# Nanobody variants against a Velvet domain-containing protein

The target is a Velvet domain-containing protein from Helotiales: MTTLRIAVQPGPKARAGVAIYPPVAARLLSETNIFEELSGIYAVATLVHESGDSLYGRLGGRVSDSAHPLPASTSSSSSNSSSGTDRAYFYFPDLVIPEPGRYCIRVSLMQMDYSSNEAPKGAAVVRDYDDSRWIDVGDRPSATSKPNHKEQRFLRKLEKDGQEIPSSP

The starting nanobody, numbered sequentially along its chain: EVQLVESGGGLVQAGGSLRLFCAASGFTFSNYPMAWLRQAPGKRREWVALILTNESTLYAKSVKDRFTISRDNAKNTVSLQMNSLKPEDTAIYFCAKHTVIDNEAHVSWGQGTQVTVSS

A model of the two together, with the target as the first chain:
């Protein structure tokens, strides 16, 4: 079983038209080695309004990413062996919400389906998704949120893997 | 309205190359992952290559290292360079726009362009 989770949350406040900080990152957990399946997996970020409406196409920035493998690791301090270990990450460094309001970011795990007998689509399926915290988006500068210690550790992994981590605004 | 127009197909000998092109209109092209799909006679439509909004690429195992997908956001075009073609690559090739709405994948595709690889 694979599970998608947001690993680095956007701050609770953002400015319309300005890239969100912290940058959004997600991780893919699995009990089994899925390295061979990663080439058919990607993630898409979308905007969800507080009303529940999906605002597809309204989120700016780099709204999709391929799966980036992570070295296998086992945490003996975790009782999450049933949920598995981090197998990959997805990174969204520069998401922009264009209008004021109250939103969250939905990150959807997509699987390319090249062997399905079920549907005439020959396309991708949504395997899982996770929603960020709510974000109050305004027109004024606001206090900058900082990633917590777990999130900072995750961003350092991404930086070591060659990702550019934006500075705090 | 979304329009996807494929071109560049034709007849080619095994081992040869072709480049397919797709002209896109009716949507904000740079905001969407784009793909090439193909359908051989009597077979299901299958994905071939995907290019994301950050230009990262994914390929089906059968075409990896032979095919290259690329996009030009200024011209709203997607290309597929196909090298080392095999008779098994014979199919109608479709350019596709890929999106997620309400936790479902949605794919729009054009009318396609025929690629025929002779032995």
């Amino acid at each position: 079983m694979t599970t998608l989770r947001i690993a680095v949350q956007p701050g609770p406040k953002a400015r319309a038209g300005v890239a969100i900080y912290p940058p959004v990152a997600a991780r893919l957990l699995s009990e089994t080695n899925i390295f061979e399946e990663l080439s058919g997996i990607y993630a898409v970020a979308t905007l969800v309004h507080e009303s529940g409406d999906s605002l597809y196409g309204r989120l700016g920035g780099r709204v999709s990413d391929s799966a980036h493998p992570l070295p296998a690791s086992t945490s003996s301090s975790s009782s999450n062996s049933s949920s598995g270990t981090d197998r990959a990450y997805f990174y969204f460094p520069d998401l922009v919400i264009p209008e004021p309001g109250r939103y969250c970011i939905r990150v959807s795990l997509m699987q390319m389906d090249y062997s399905s007998n079920e549907a005439p689509k020959g396309a991708a399926v949504v395997r899982d998704y996770d929603d960020s915290r709510w974000i109050d988006v305004g027109d004024r500068p606001s206090a900058t949120s900082k990633p917590n210690h777990k999130e900072q550790r995750f961003l350092r992994k991404l930086e070591k893997d060659g990702q550019e981590i934006p500075s705090s605004p | 309205e979304v329009q996807l127009v494929e071109s560049g197909g034709g007849l080619v000998q095994a081992g040869g190359s072709l480049r397919l092109f797709c002209a896109a209109s009716g949507f904000t092209f740079s905001n969407y992952p784009m793909a090439w799909l193909r359908q051989a006679p009597g077979k299901r439509r299958e994905w071939v290559a995907l290019i994301l909004t950050n230009e990262s690429t994914l390929y089906a195992k059968s075409v990896k290292d032979r095919f290259t997908i690329s996009r030009d956001n200024a011209k709203n075009t997607v290309s597929l360079q196909m090298n080392s073609l095999k008779p098994e690559d014979t199919a109608i090739y479709f350019c596709a726009k890929h999106t997620v709405i309400d936790n479902e994948a949605h794919v729009s595709w054009g009318q396609g362009t025929q690629v025929t690889v002779s032995s």

All structures and outcomes here come from a prediction model rather than measurement, so real binding may differ.

## Step 1: V100F

Val100, in the binder's CDR3 loop, rests against target Met110. What does a bulkier phenylalanine do here?

The variant ranks about the same, so the start remains the working design. Phe100 keeps that contact and reaches target Thr46, Tyr56, Ser108 and Val126. There seems to be room for a ring, but no reward for filling it.

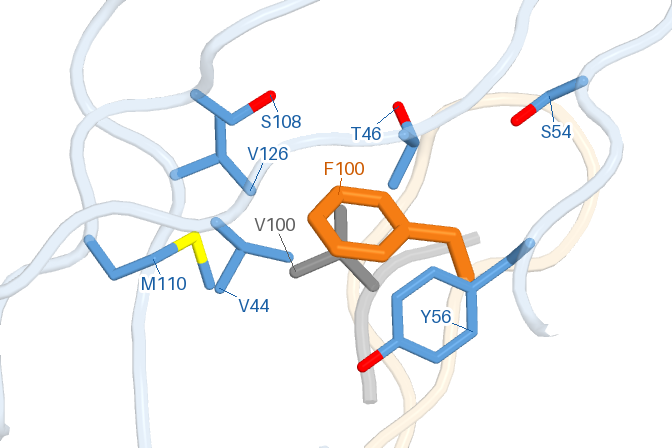
V100F near target Tyr56, Met110 and Val126, with the old side chain gray, the new one orange and target residues blue. In every panel, a dashed line is a polar contact in that particular model; the text counts only contacts that most of the models share.

## Step 2: L50R

Binder Leu50, in CDR2, lies against target Tyr42 and Met112. Can arginine take its place?

This design ranks far worse, and leucine stays. The model finds no reliable pose, possibly because a long, charged side chain suits this hydrophobic patch poorly.

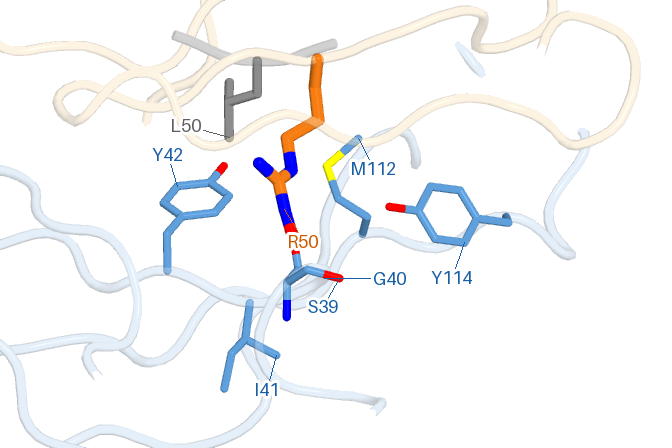
L50R near target Tyr42, Met112 and Tyr114.

## Step 3: V100T

What if binder Val100, next to target Met110, becomes the similarly shaped threonine?

By the model, binding is less likely, so valine stays. The pose is too uncertain to read contacts from, but swapping a methyl for a hydroxyl probably puts polarity where nonpolar surface is preferred.

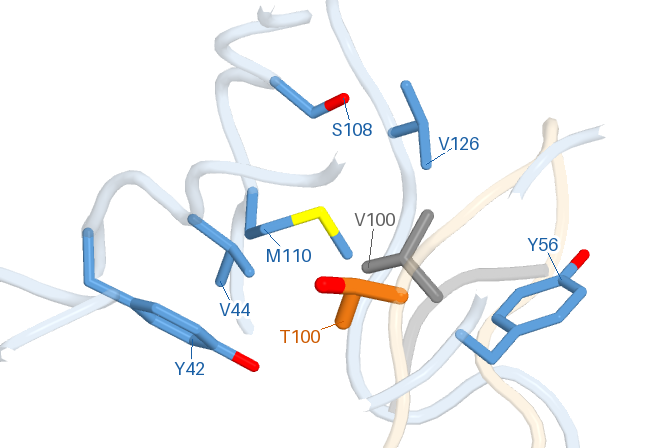
V100T near target Tyr56, Met110 and Val126.

## Step 4: T99S

Thr99, in CDR3, touches target Tyr56. What happens when serine removes its methyl group?

The variant ranks better and becomes the working design. Ser99 has no consistent target partner, and binder Leu58 loses contact with target Ser39, so the contacts don't explain the gain.

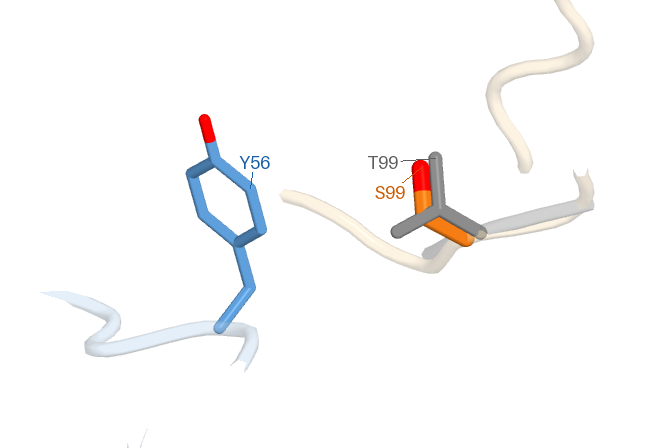
T99S beside target Tyr56.

## Step 5: N103Q

Asn103, in CDR3, hydrogen-bonds to target Arg106 and leans on Tyr129. How does the longer glutamine compare?

The ranking hardly moves, and asparagine stays. Gln103 still touches target Tyr129 and bonds to it instead of Arg106, plausibly an even trade.

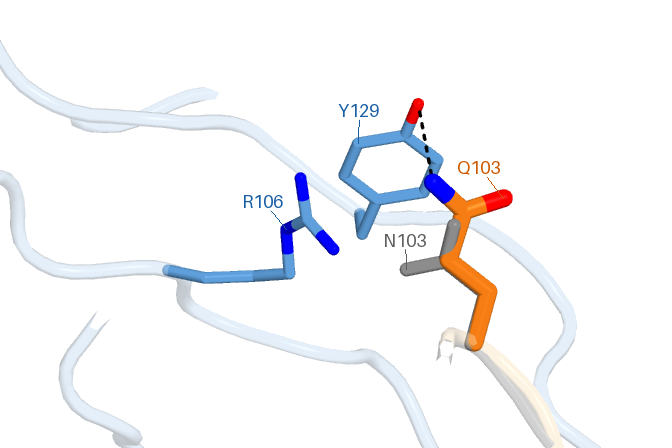
N103Q with target Arg106 and Tyr129.

## Step 6: N31L

Asn31, in CDR1, hydrogen-bonds to the backbone of target Gly57. What does nonpolar leucine change?

The variant is about as likely to bind, by the model, and is not kept. Leu31 simply rests on target Gly57, suggesting that the hydrogen bond is replaceable.

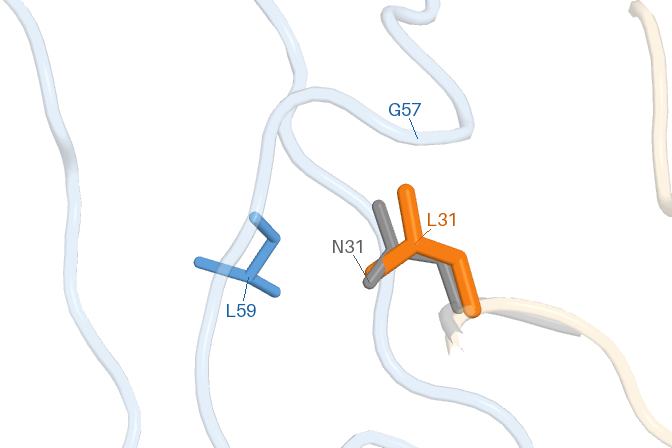
N31L near target Gly57 and Leu59.

## Step 7: L50N

How does asparagine, polar but similar in size, do where binder Leu50 meets target Tyr42 and Met112?

It ranks worse and is dropped. Asn50 still reaches target Met112 but loses Tyr42, whose ring probably prefers a hydrocarbon neighbor.

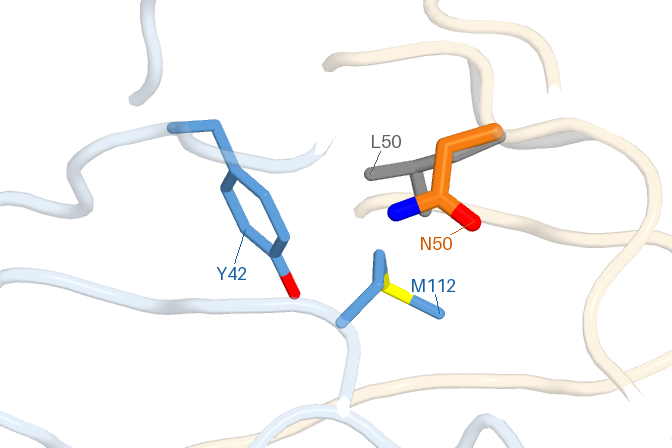
L50N with target Tyr42 and Met112.

## Step 8: N54H

Asn54, in CDR2, touches target Arg62 and hydrogen-bonds to target Asp65 and the Ser64 backbone. What about histidine?

The model makes this variant more likely to bind, and N54H joins T99S in the working design. His54 trades the bond to target Asp65 for one to Arg62 and keeps the other contacts. A flat ring lying against the arginine may be what helps.

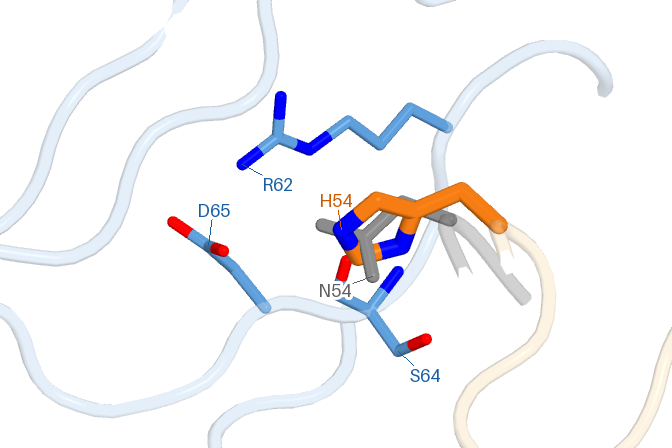
N54H with target Arg62, Ser64 and Asp65.

## Step 9: H54S and H98E

Binder His54 engages target Arg62 and Ser64, while His98, in CDR3, hydrogen-bonds to target Tyr42 and touches Met112. What if they become serine and glutamate?

The pair ranks worse and is set aside. Ser54 touches target Arg62 without hydrogen bonds. Glu98 leaves both old partners, touches target Ala123, and bonds to target Tyr114 and, through its own backbone, Tyr56. Either mutation could be responsible.

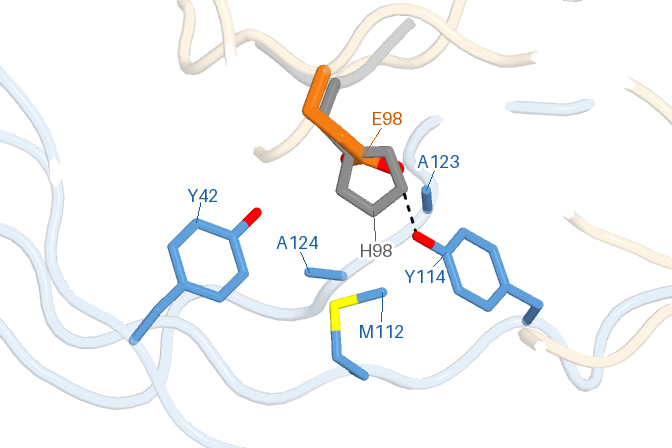
H98E among target Tyr42, Met112, Tyr114 and Ala123.

## Step 10: T53V and A105Y

Thr53, in CDR2, hydrogen-bonds to target Ser64 through both side chain and backbone. Ala105, in CDR3, sits on target Ala124. How do valine and tyrosine fare in their places?

Together they rank far worse, and neither is kept. Val53 only grazes target Ser64, while Tyr105 bonds to target Tyr42 and touches Met110 and Ala124. The lost hydrogen bonds are a plausible cause, though tyrosine's bulk could also matter.

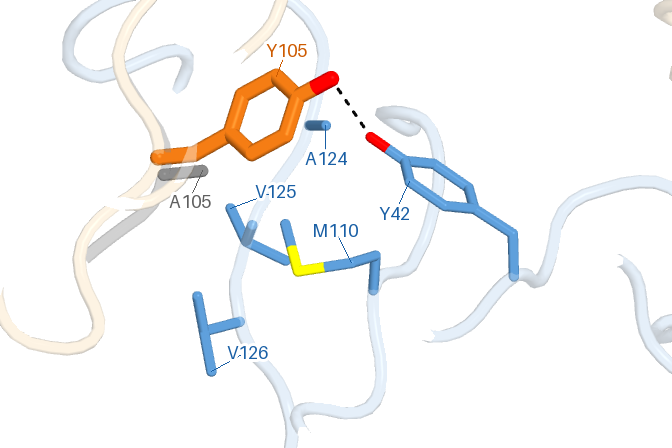
A105Y near target Tyr42, Met110 and Ala124.

## Step 11: H54S

Binder His54 bonds to target Arg62 and the Ser64 backbone. What does serine do here on its own?

Binding is less likely, by the model, so histidine stays. Ser54 scarcely reaches target Arg62, Ser64 or Asp65 and is probably too short. This mutation could account for step 9, leaving the effect of H98E unclear.

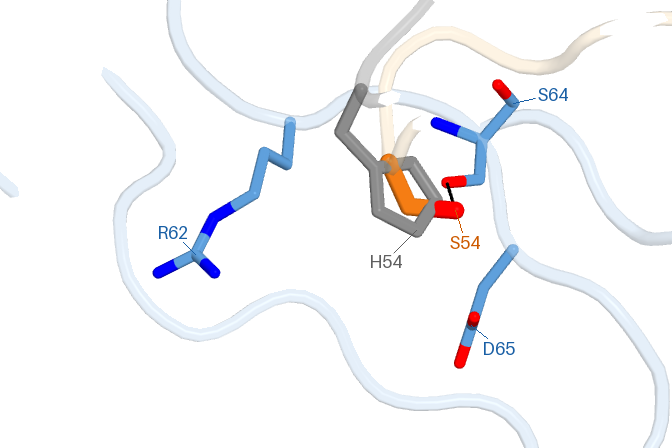
H54S with target Arg62, Ser64 and Asp65.

## Step 12: L50S and L58D

In the working design, CDR2's Leu50 and Leu58 both contact target Tyr42. What happens with serine and aspartate instead?

The design ranks far worse, and both leucines stay. Ser50 just brushes target Met112, while Asp58 hydrogen-bonds to target Ser39 and the Gly40 backbone. These polar contacts apparently cannot replace the hydrophobic cover on the tyrosine, though each mutation's share is unknown.

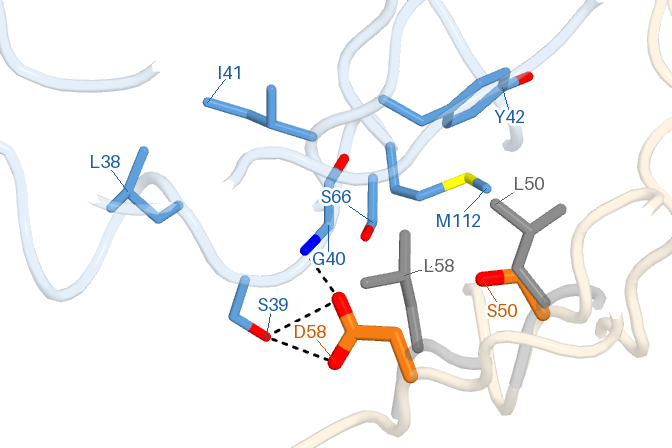
L50S and L58D near target Ser39, Gly40, Tyr42 and Met112.

## Step 13: L50F and L58I

What if the same two leucines beside target Tyr42 become phenylalanine and isoleucine, both still hydrophobic?

By the model, this variant is far less likely to bind, and it is dropped. Phe50 contacts target Tyr42 and Met112, and Ile58 contacts target Ser39, Ser66 and Met112. The contacts alone don't explain so large a fall; side-chain shape may matter at one or both positions.

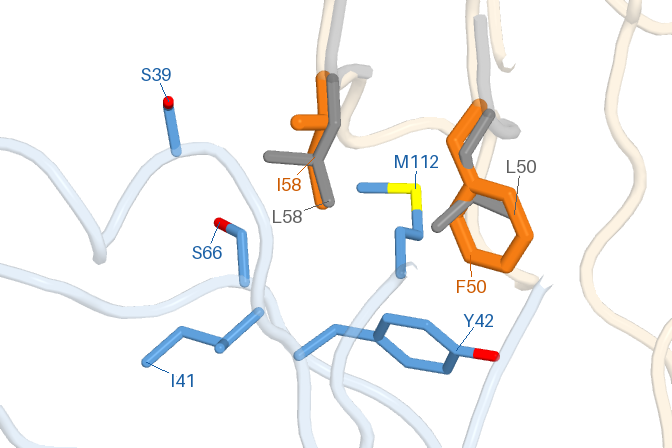
L50F and L58I near target Ser39, Tyr42, Ser66 and Met112.

## Step 14: H54Y

Binder His54 lies against target Arg62, bonding to it and to the Ser64 backbone. How does tyrosine compare?

It ranks about level, and histidine stays. Tyr54 rests on target Arg62 without either bond, while binder Thr53 gains a bond to the target's Ser64 backbone. Given the asparagine and serine results, an aromatic ring may count for more here than any particular hydrogen bond.

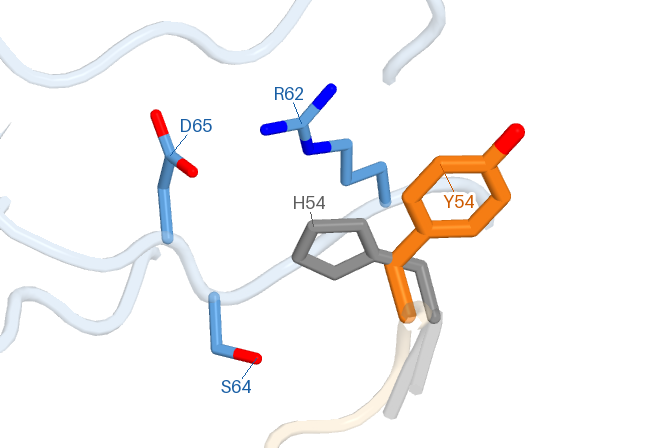
H54Y with target Arg62, Ser64 and Asp65.

## Step 15: H98P and S99D

Binder His98 bonds to target Tyr42 and touches Met112, while binder Ser99 has no regular partner. What do proline and aspartate do to this stretch of CDR3?

The pair ranks better and enters the working design. Pro98 keeps the contact with target Met112, Asp99 skims target Met110, and binder Pro33 now meets target Tyr42. Several contacts disappear, including the bond from binder His54 to target Arg62 and a salt bridge from binder Glu104 to target Lys121. Proline might stiffen the loop in a useful shape, but neither mutation can be credited separately.

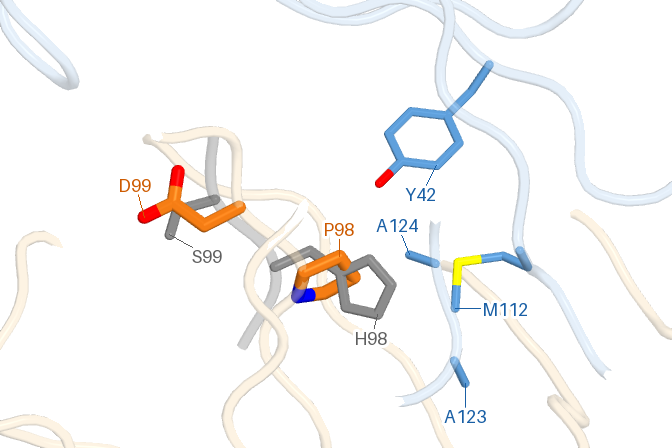
H98P and S99D near target Tyr42, Met112, Ala123 and Ala124.

## Step 16: A35D and N103M

Ala35, in CDR1, lightly touches target Met112, and binder Asn103 now hydrogen-bonds to target Arg106 and Tyr129. What if they become aspartate and methionine?

The variant ranks far worse and is discarded, with no pose the model can trust. Asp35 may bring a charge too close to a hydrophobic patch, and Met103 lacks the amide that made those bonds. Either or both could be responsible.

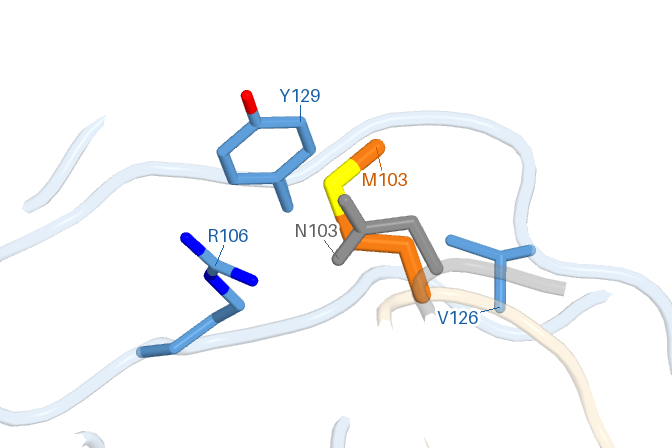
N103M near target Arg106, Val126 and Tyr129.

## The design with N54H, H98P and T99D

The best design overall comes from step 15 and ranks far better than the start, with a confidently predicted interface.

Its sequence: EVQLVESGGGLVQAGGSLRLFCAASGFTFSNYPMAWLRQAPGKRREWVALILTHESTLYAKSVKDRFTISRDNAKNTVSLQMNSLKPEDTAIYFCAKPDVIDNEAHVSWGQGTQVTVSS

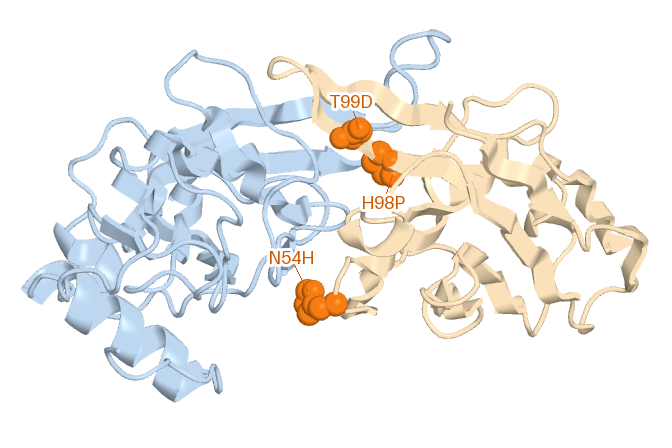
The whole complex, with the target pale blue, the binder pale orange and side chains that differ from the start as orange spheres.

## What this target wants from a binder

The predictions favor well-fitted hydrophobic cover over target Tyr42 and Met112, supplied by binder Pro33, Trp47, Leu50, Leu52 and Pro98. Leucine is preferred at binder position 50, and a nonpolar side chain at 100, where valine does as well as phenylalanine. Nearby, Pro98 and Asp99 are favored as a pair.

Around that core, the model prefers histidine or tyrosine at binder position 54, against target Arg62. It also appears to favor hydrogen-bonding side chains at binder positions 53 (threonine, facing target Ser64) and 103 (asparagine or glutamine, facing target Tyr129), though nonpolar replacements there appear only in double mutants.

The predictions argue against polar or charged residues at binder position 50, threonine at 100, serine at 54, and changing Leu50 and Leu58 together. Extra contacts alone are no promise of a better rank.